Designing a minibinder against a bacterial Hsp20/alpha crystallin family protein

The target is a bacterial Hsp20/alpha crystallin family protein.

Target sequence: MKLNALMHVARDTDDIDDDLDFVFNHYYKARRWSIMPAEKGWKPLTDVYETDDEVVIVMDIAGITTQDIKLILIKNILTIHGIRRERHGQRKRHFHKMEIDFGPFERIIELPAPVDPERNNARYVQGFLEIHLPKREEALSGSIEISIS

Starting binder sequence: SEILRLADFVEEVFKDGSQLAFRAIAEVLYVVKKNEGSVSPEEEARIRDLLKKILRAVQRGGDPEELRRLGEELARVLRKIARNQ

A model of the two together, with the target as the first chain:
């Protein structure tokens, strides 16, 4: 299953007002939330690595539907945000352990290299979100090895 | 009030860094727009200036102390607006 349609990419401009408006429009338009009382959110475990030709992000976010995940890229900053919804049963619960985080989450990741967001590949499989961002050609050219023999 | 709850949310979000930073920016913009009859143009401009500083700080790697300071200032401005209503 691909999540490519969930990535929203800002124009590459130097205007901070454009970036601010982009954040508003994509958080606001995608989902209208009432303000929750002092809800801090939680921070999913995340790996970020790169290969010669791509940047890869892997996030542990089990129990989320793809409709509750949004990806926003502004310049070299990737934001992954969403909400893990708690099941609301009709039964009263008496917890003996309560360690699973629910509610909104966000990770803000500074990418280690320039990427081509048009060729991204995002998947959500077995509770892991996996995002592959191919590097731009200028980033690739910096790894040319020349052998003389 | 909605603005007071927003102030608490903002302060909590930036207390330990940039967790939920973009969400907080969006919520502040939403609430200010929703209450534009009660928020002066000077107050709105101050809020927008603080939000730009926050966004710029996040884009530079999200220094926790800078974000905490900016979040406290933003919360203070919001609480002042709420008290004047």
């Amino acid at each position: 299953m691909k999540l490519n349609a969930l990535m929203h990419v800002a124009r590459d401009t130097d205007d901070i007002d454009d970036d601010l408006d982009f954040v508003f429009n994509h958080y606001y338009k995608a989902r209208r939330w009432s303000i929750m009382p002092a809800e801090k959110g939680w921070k999913p475990l995340t790996d970020v690595y790169e290969t010669d030709d791509e940047v890869v992000i892997v996030m542990d976010i089990a129990g989320i539907t793809t409709q509750d995940i949004k990806l926003i890229l502004i310049k070299n900053i990737l934001t992954i945000h969403g909400i893990r919804r708690e099941r609301h049963g009709q039964r009263k619960r008496h917890f003996h352990k309560m360690e699973i985080d629910f509610g909104p989450f966000e990770r803000i990741i500074e990418l280690p290299a320039p990427v081509d967001p048009e060729r991204n590949n995002a998947r959500y499989v077995q509770g892991f979100l996996e995002i592959h961002l191919p590097k731009r050609e200028e980033a690739l050219s910096g790894s040319i090895e020349i052998s003389i023999s | 009030s909605e603005i007071l709850r927003l102030a608490d949310f903002v302060e909590e979000v930036f207390k330990d860094g940039s967790q939920l930073a973009f969400r907080a920016i969006a919520e502040v913009l939403y609430v200010v727009k929703k209450n534009e009859g009660s928020v002066s143009p000077e107050e709105e401009a101050r809020i927008r200036d603080l939000l730009k500083k926050i966004l710029r700080a996040v884009q530079r790697g999200g220094d926790p102390e800078e974000l905490r300071r900016l979040g406290e200032e933003l919360a203070r401005v919001l609480r002042k607006i709420a008290r004047n209503q």

Every structure and binding outcome described here is a computational prediction, and none has been measured.

Candidate 1. Mutating Lys52 to Arg and Val58 to Leu is predicted to leave the binder better able to bind the target. In the binder's third helix, Arg52 keeps lysine's salt bridge to target Asp17 and its packing against Ile16, while Leu58 touches target Ile108 as valine does. The partners are unchanged, so the contacts do not explain the gain. Both mutations enter the running best.

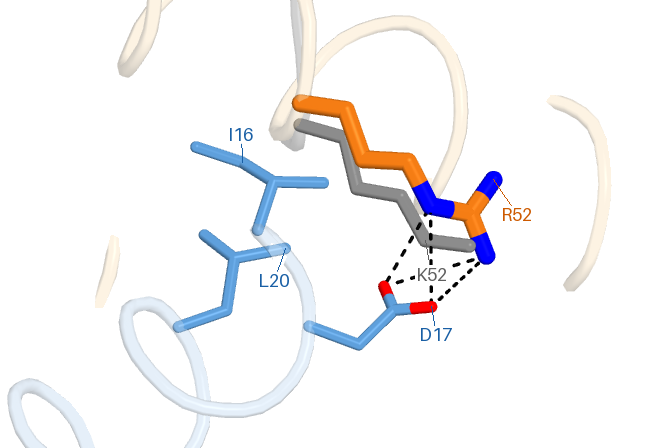
Lys52 to Arg, with the old side chain in gray, the new one in orange, and target Ile16, Asp17 and Leu20 in blue. Here and below, any dashes link polar atoms that lie close in one sampled model; the discussion ignores those that don't recur across predictions.

Candidate 2. Carrying Phe22 to Trp and Glu27 to Lys, the binder is expected to bind far worse than the running best. Before mutation, Phe22 in the second helix nestles among target Val23, Tyr27, Ile72, Ile74, Thr79 and Ile108, and Glu27 touches target Trp33. The variant cannot be placed reliably. Tryptophan may overfill the hydrophobic pocket, though the charge reversal could also contribute. Both are discarded.

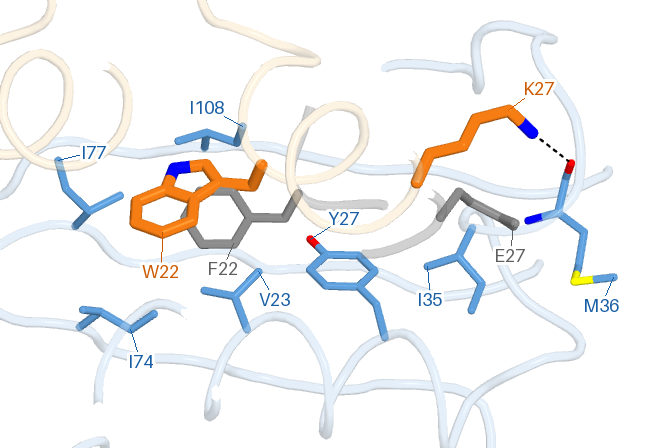
Phe22 to Trp and Glu27 to Lys, with target Val23, Tyr27, Ile74 and Ile108.

Candidate 3. Changing Leu29 to Phe and Tyr30 to Phe is predicted to give an equally good binder. Phe29 covers target Leu20 and Phe24, as leucine does. Phe30 stays against target Tyr28 but trades Phe24 for Trp33. One set of nonpolar contacts seems to replace another, and the running best stands.

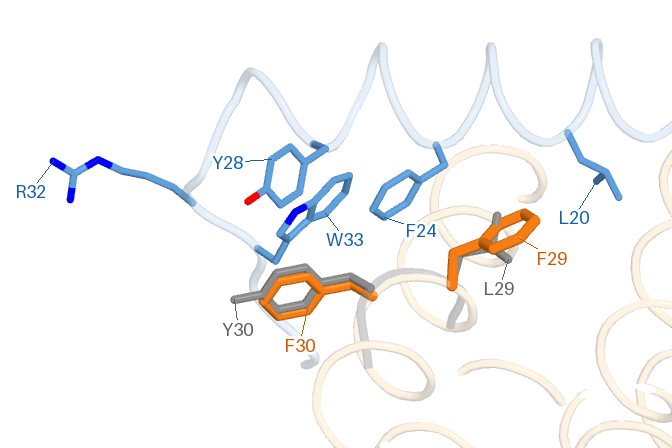
Leu29 to Phe and Tyr30 to Phe, with target Leu20, Phe24, Tyr28 and Trp33.

Candidate 4. The Ala26 to Gln, Leu55 to Arg variant is expected to bind much less avidly than the running best. The small Ala26 lies against target Tyr27, and Leu55 against target Ile16, Asp19 and Leu20. No dependable complex emerges after mutation. Long polar side chains plausibly fit poorly in these packed positions, but either could be responsible. Neither is kept.

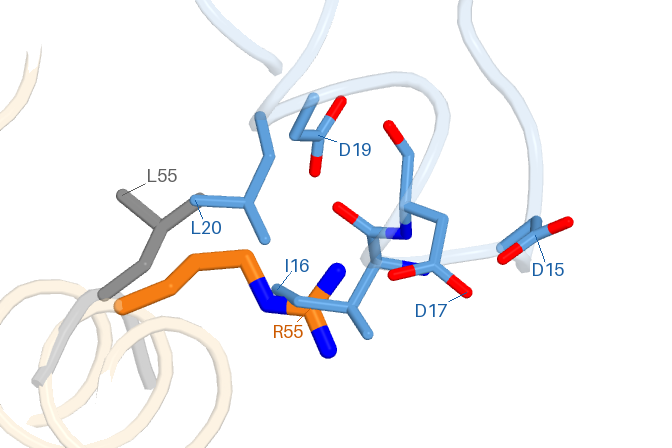
Leu55 to Arg, overlaid on the earlier design's pose, with target Ile16, Asp19 and Leu20.

Candidate 5. Mutating Leu20 to Tyr and Arg52 to His leaves the binder, as modelled, just as able to bind. In the binder's loop, Tyr20 gives up leucine's packing against target Gly41, Pro104 and Phe105, instead hydrogen bonding to the Pro104 backbone and touching Glu106. His52 replaces the salt bridge to target Asp17 with a hydrogen bond. Backbone bonds from binder residues 21 to 23 to target Glu106 vanish while bonds form elsewhere, perhaps compensating. The running best is unchanged.

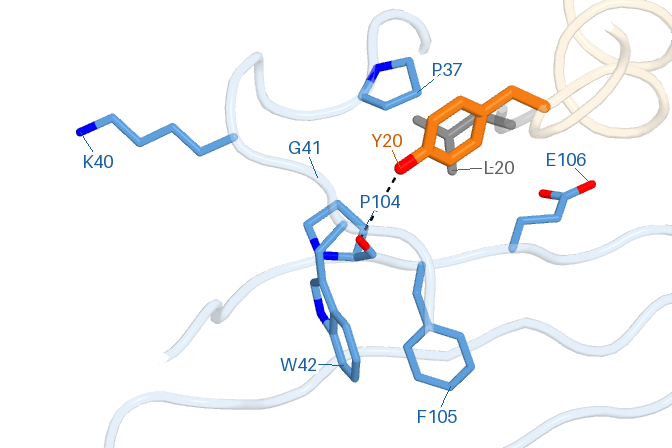
Leu20 to Tyr, with target Gly41, Pro104, Phe105 and Glu106.

Candidate 6. With Phe22 to Tyr and Arg23 to Tyr, the binder is predicted to bind like the running best. Tyr22 retains most of the pocket contacts, suggesting that a ring of this size fits. Tyr23 still touches target Tyr27, adds packing against His81, Pro104 and Glu106, and hydrogen bonds to His81. These extra contacts bring no evident net benefit, and neither mutation is retained.

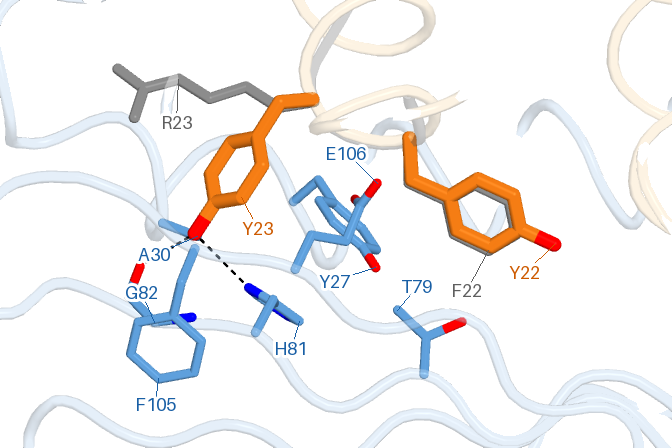
Phe22 to Tyr and Arg23 to Tyr, with target Tyr27, Thr79, His81 and Glu106.

Candidate 7. Changing Phe9 to Leu and Arg23 to Glu is expected to make a far weaker binder. In the running best, Phe9 of the first helix touches target Pro37, while Arg23 rests on target Tyr27 and bonds through its backbone to Glu106. The variant's placement is uncertain. Glu23 may be repelled by target Glu106, although losing the Phe9 ring could matter too. Both are dropped.

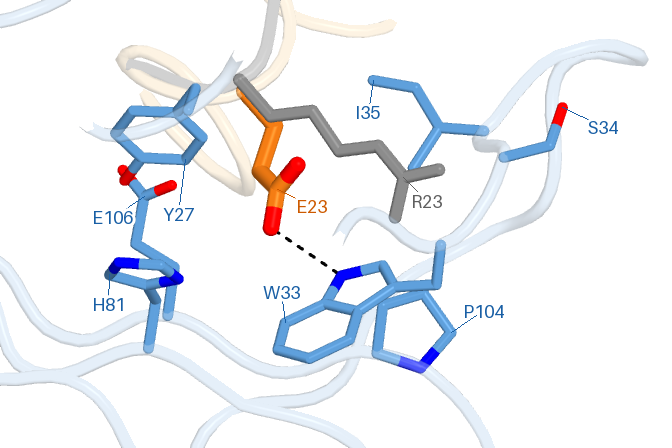
Arg23 to Glu, with target Tyr27, His81 and Glu106.

Candidate 8. The Glu12 to Met, Arg48 to His variant is predicted to bind about as well as the running best. Met12 packs against target Lys40 in place of a salt bridge. His48 loses arginine's bridges to target Asp17 and Asp21 and finds no lasting partner. These charge pairs appear dispensable here, but the mutations are not adopted.

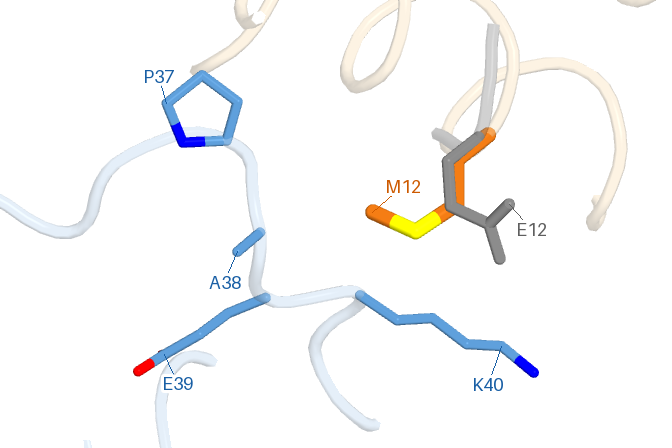
Glu12 to Met, with target Pro37, Glu39 and Lys40.

Candidate 9. Mutating Glu12 to Gln and Gln59 to Tyr is expected to leave binding about the same. Gln12 loses the salt bridge to target Lys40. Tyr59 preserves the hydrogen bond to target Asp19 and extends its packing from Ile77 to Ile16, Ile74 and Lys75. Gains and losses may cancel, and the running best stays.

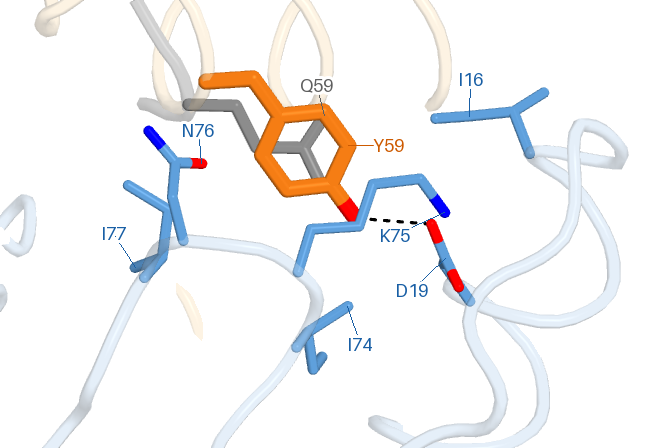
Gln59 to Tyr, with target Ile16, Asp19, Ile74 and Ile77.

Candidate 10. Carrying Gln19 to Glu and Leu55 to His, the binder is computed to bind far worse than the running best. Gln19 normally hydrogen bonds to the backbone of target Trp42 and lies against Lys43. The variant has no trustworthy bound arrangement. Glutamate lacks glutamine's side-chain hydrogen bond donor, and histidine may suit target Ile16 and Leu20 less well than leucine does. Either could explain the loss, and both are rejected.

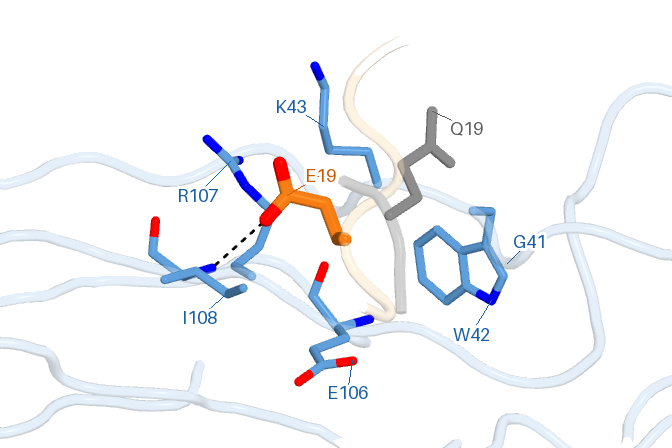
Gln19 to Glu, with target Trp42, Lys43 and Glu106.

Candidate 11. Changing Leu20 to Phe and Glu27 to Asn is predicted to make a stronger binder. Phe20 keeps leucine's contacts with target Gly41, Pro104 and Phe105, adding packing and a backbone hydrogen bond to Glu106. Binder position 27 leaves target Trp33 to touch Ile35 and bond to its backbone. The broader ring, the neutral amide or both may improve the fit. Both join the running best.

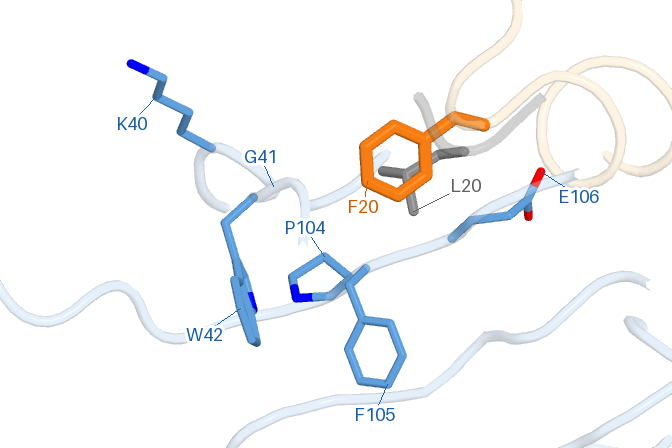
Leu20 to Phe, with target Gly41, Pro104, Phe105 and Glu106.

Candidate 12. The Asn27 to Asp, Leu55 to Gly variant is expected to bind far less avidly than the running best. Asp27, lacking the amide donor, loses hold of target Ile35. Gly55 has no side chain to cover target Ile16, Asp19 and Leu20, and may also loosen its helix. With candidates 4 and 10, this points to Leu55 as important, though it is never mutated alone. Neither mutation is kept.

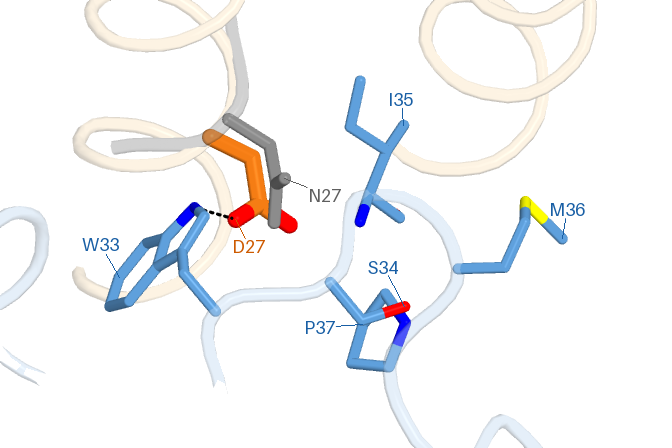
Asn27 to Asp, with target Trp33, Ser34 and Ile35.

Candidate 13. Mutating Leu29 to Gln and Gln59 to Leu is predicted to leave the binder better able to bind. Gln29 still touches target Phe24 and now hydrogen bonds to the backbone of target Leu20. Leu59 gives up bonds to target Asp19 and Asn76 but packs against Ile74 as well as Ile77. Each side chain plausibly suits its site, an amide beside an available backbone group and a hydrocarbon beside isoleucines. Both are carried forward.

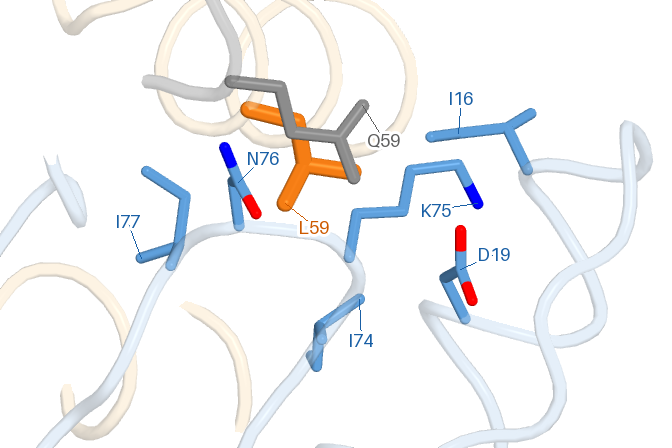
Gln59 to Leu, with target Asp19, Ile74, Asn76 and Ile77.

Candidate 14. With Gln19 to Tyr and Tyr30 to Phe, the binder is modelled as binding far worse than the running best. Tyr19 loses glutamine's hydrogen bonds to the backbones of target Trp42 and Glu106 and only grazes the surface. Phe30 keeps target Tyr28 but loses Ile35. Because Phe30 is tolerated in candidate 3, losing Gln19 is the likelier cause. Both are discarded.

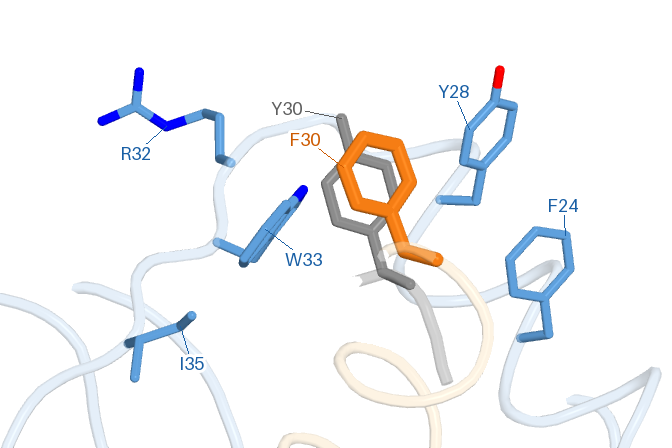
Tyr30 to Phe, with target Phe24, Tyr28 and Ile35.

Candidate 15. Changing Gln29 to Asp and Arg56 to Ile is expected to give an equally good binder. Asp29 stays on target Phe24 and exchanges the bond to the Leu20 backbone for one to Tyr28. Ile56 touches target Ile16 as arginine does, suggesting that this contact needs no charge. The running best stands.

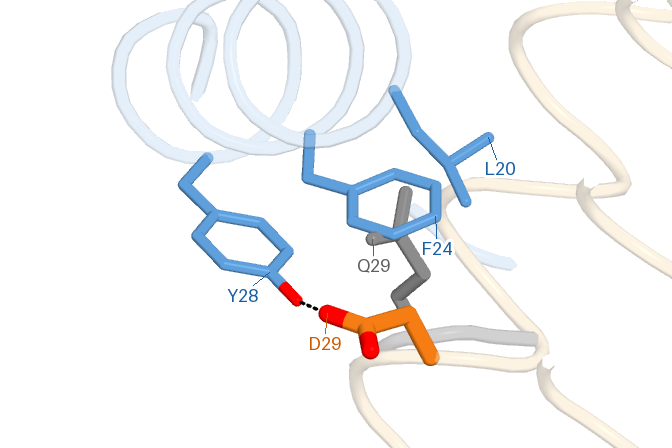
Gln29 to Asp, with target Leu20, Phe24 and Tyr28.

Candidate 16. The Leu59 to Thr, Gly61 to His variant is predicted to bind less avidly than the running best. The shorter Thr59 reaches target Ile77 but not Ile74. In the following loop, His61 hydrogen bonds to target Glu110, which glycine only brushes. That gain apparently fails to offset the reduced packing and the loss of binder Phe22's backbone bond to target Glu106. Neither is retained.

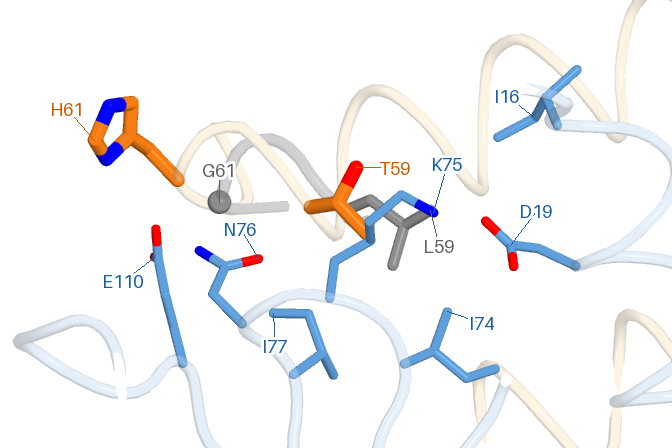
Leu59 to Thr and Gly61 to His, with target Ile74, Ile77 and Glu110.

Candidate 17. Mutating Arg23 to Gln and Lys33 to Arg is expected to leave the binder better able to bind. Gln23 stays against target Tyr27 and bonds through its backbone to Glu106, giving up arginine's salt bridge there and its bond to Ser34. Whereas Lys33 only skims target Phe24, Arg33 packs against it and forms a salt bridge with Asp21. Arginine's longer reach may explain the gain, though the mutations are not separated. Both are kept.

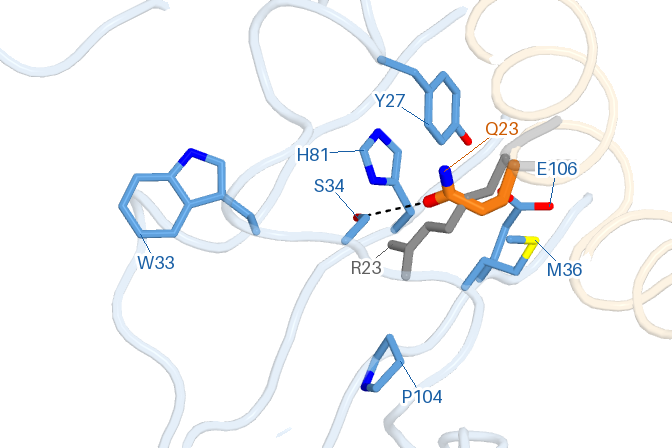
Arg23 to Gln, with target Tyr27, Ser34 and Glu106.

Candidate 17 is the best design overall, with a confidently modelled interface and far better predicted binding than the start. It carries Phe20, Gln23, Asn27, Gln29, Arg33, Arg52, Leu58 and Leu59.

Final binder sequence: SEILRLADFVEEVFKDGSQFAFQAIANVQYVVRKNEGSVSPEEEARIRDLLRKILRALLRGGDPEELRRLGEELARVLRKIARNQ

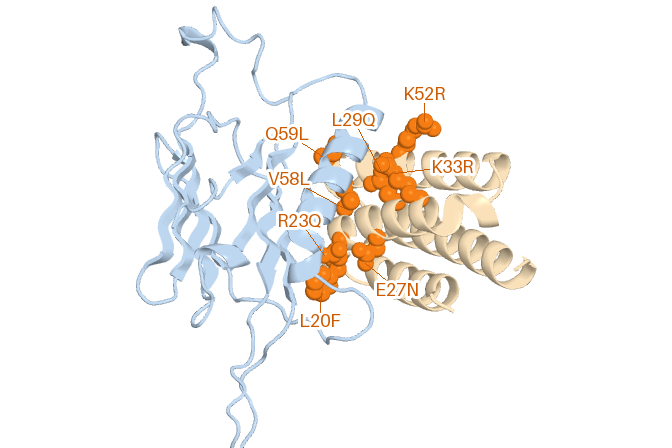
The whole final complex, with the target in pale blue, the binder in pale orange, and side chains that differ from the start as orange spheres.

The predictions favor a binder that covers this target's hydrophobic patches with side chains of matching size. Binder position 22 suits a single aromatic ring among target Val23, Tyr27 and Ile108, with a small alanine nearby at 26. Phenylalanine is favored at binder position 20 against target Pro104 and Phe105, leucine at 55 against target Ile16 and Leu20, and leucine at 59 against target Ile74 and Ile77.

Around this packing, the predictions favor glutamines at binder positions 19 and 29 that bond to the target backbone, backbone bonds from binder residues 21 to 23 to target Glu106, and arginines at 33 and 52 facing target Asp21 and Asp17. They disfavor replacing Gln19 or Leu55, and introducing tryptophan at 22, glutamate at 23 or threonine at 59, although each of these lessons is inferred from paired mutations.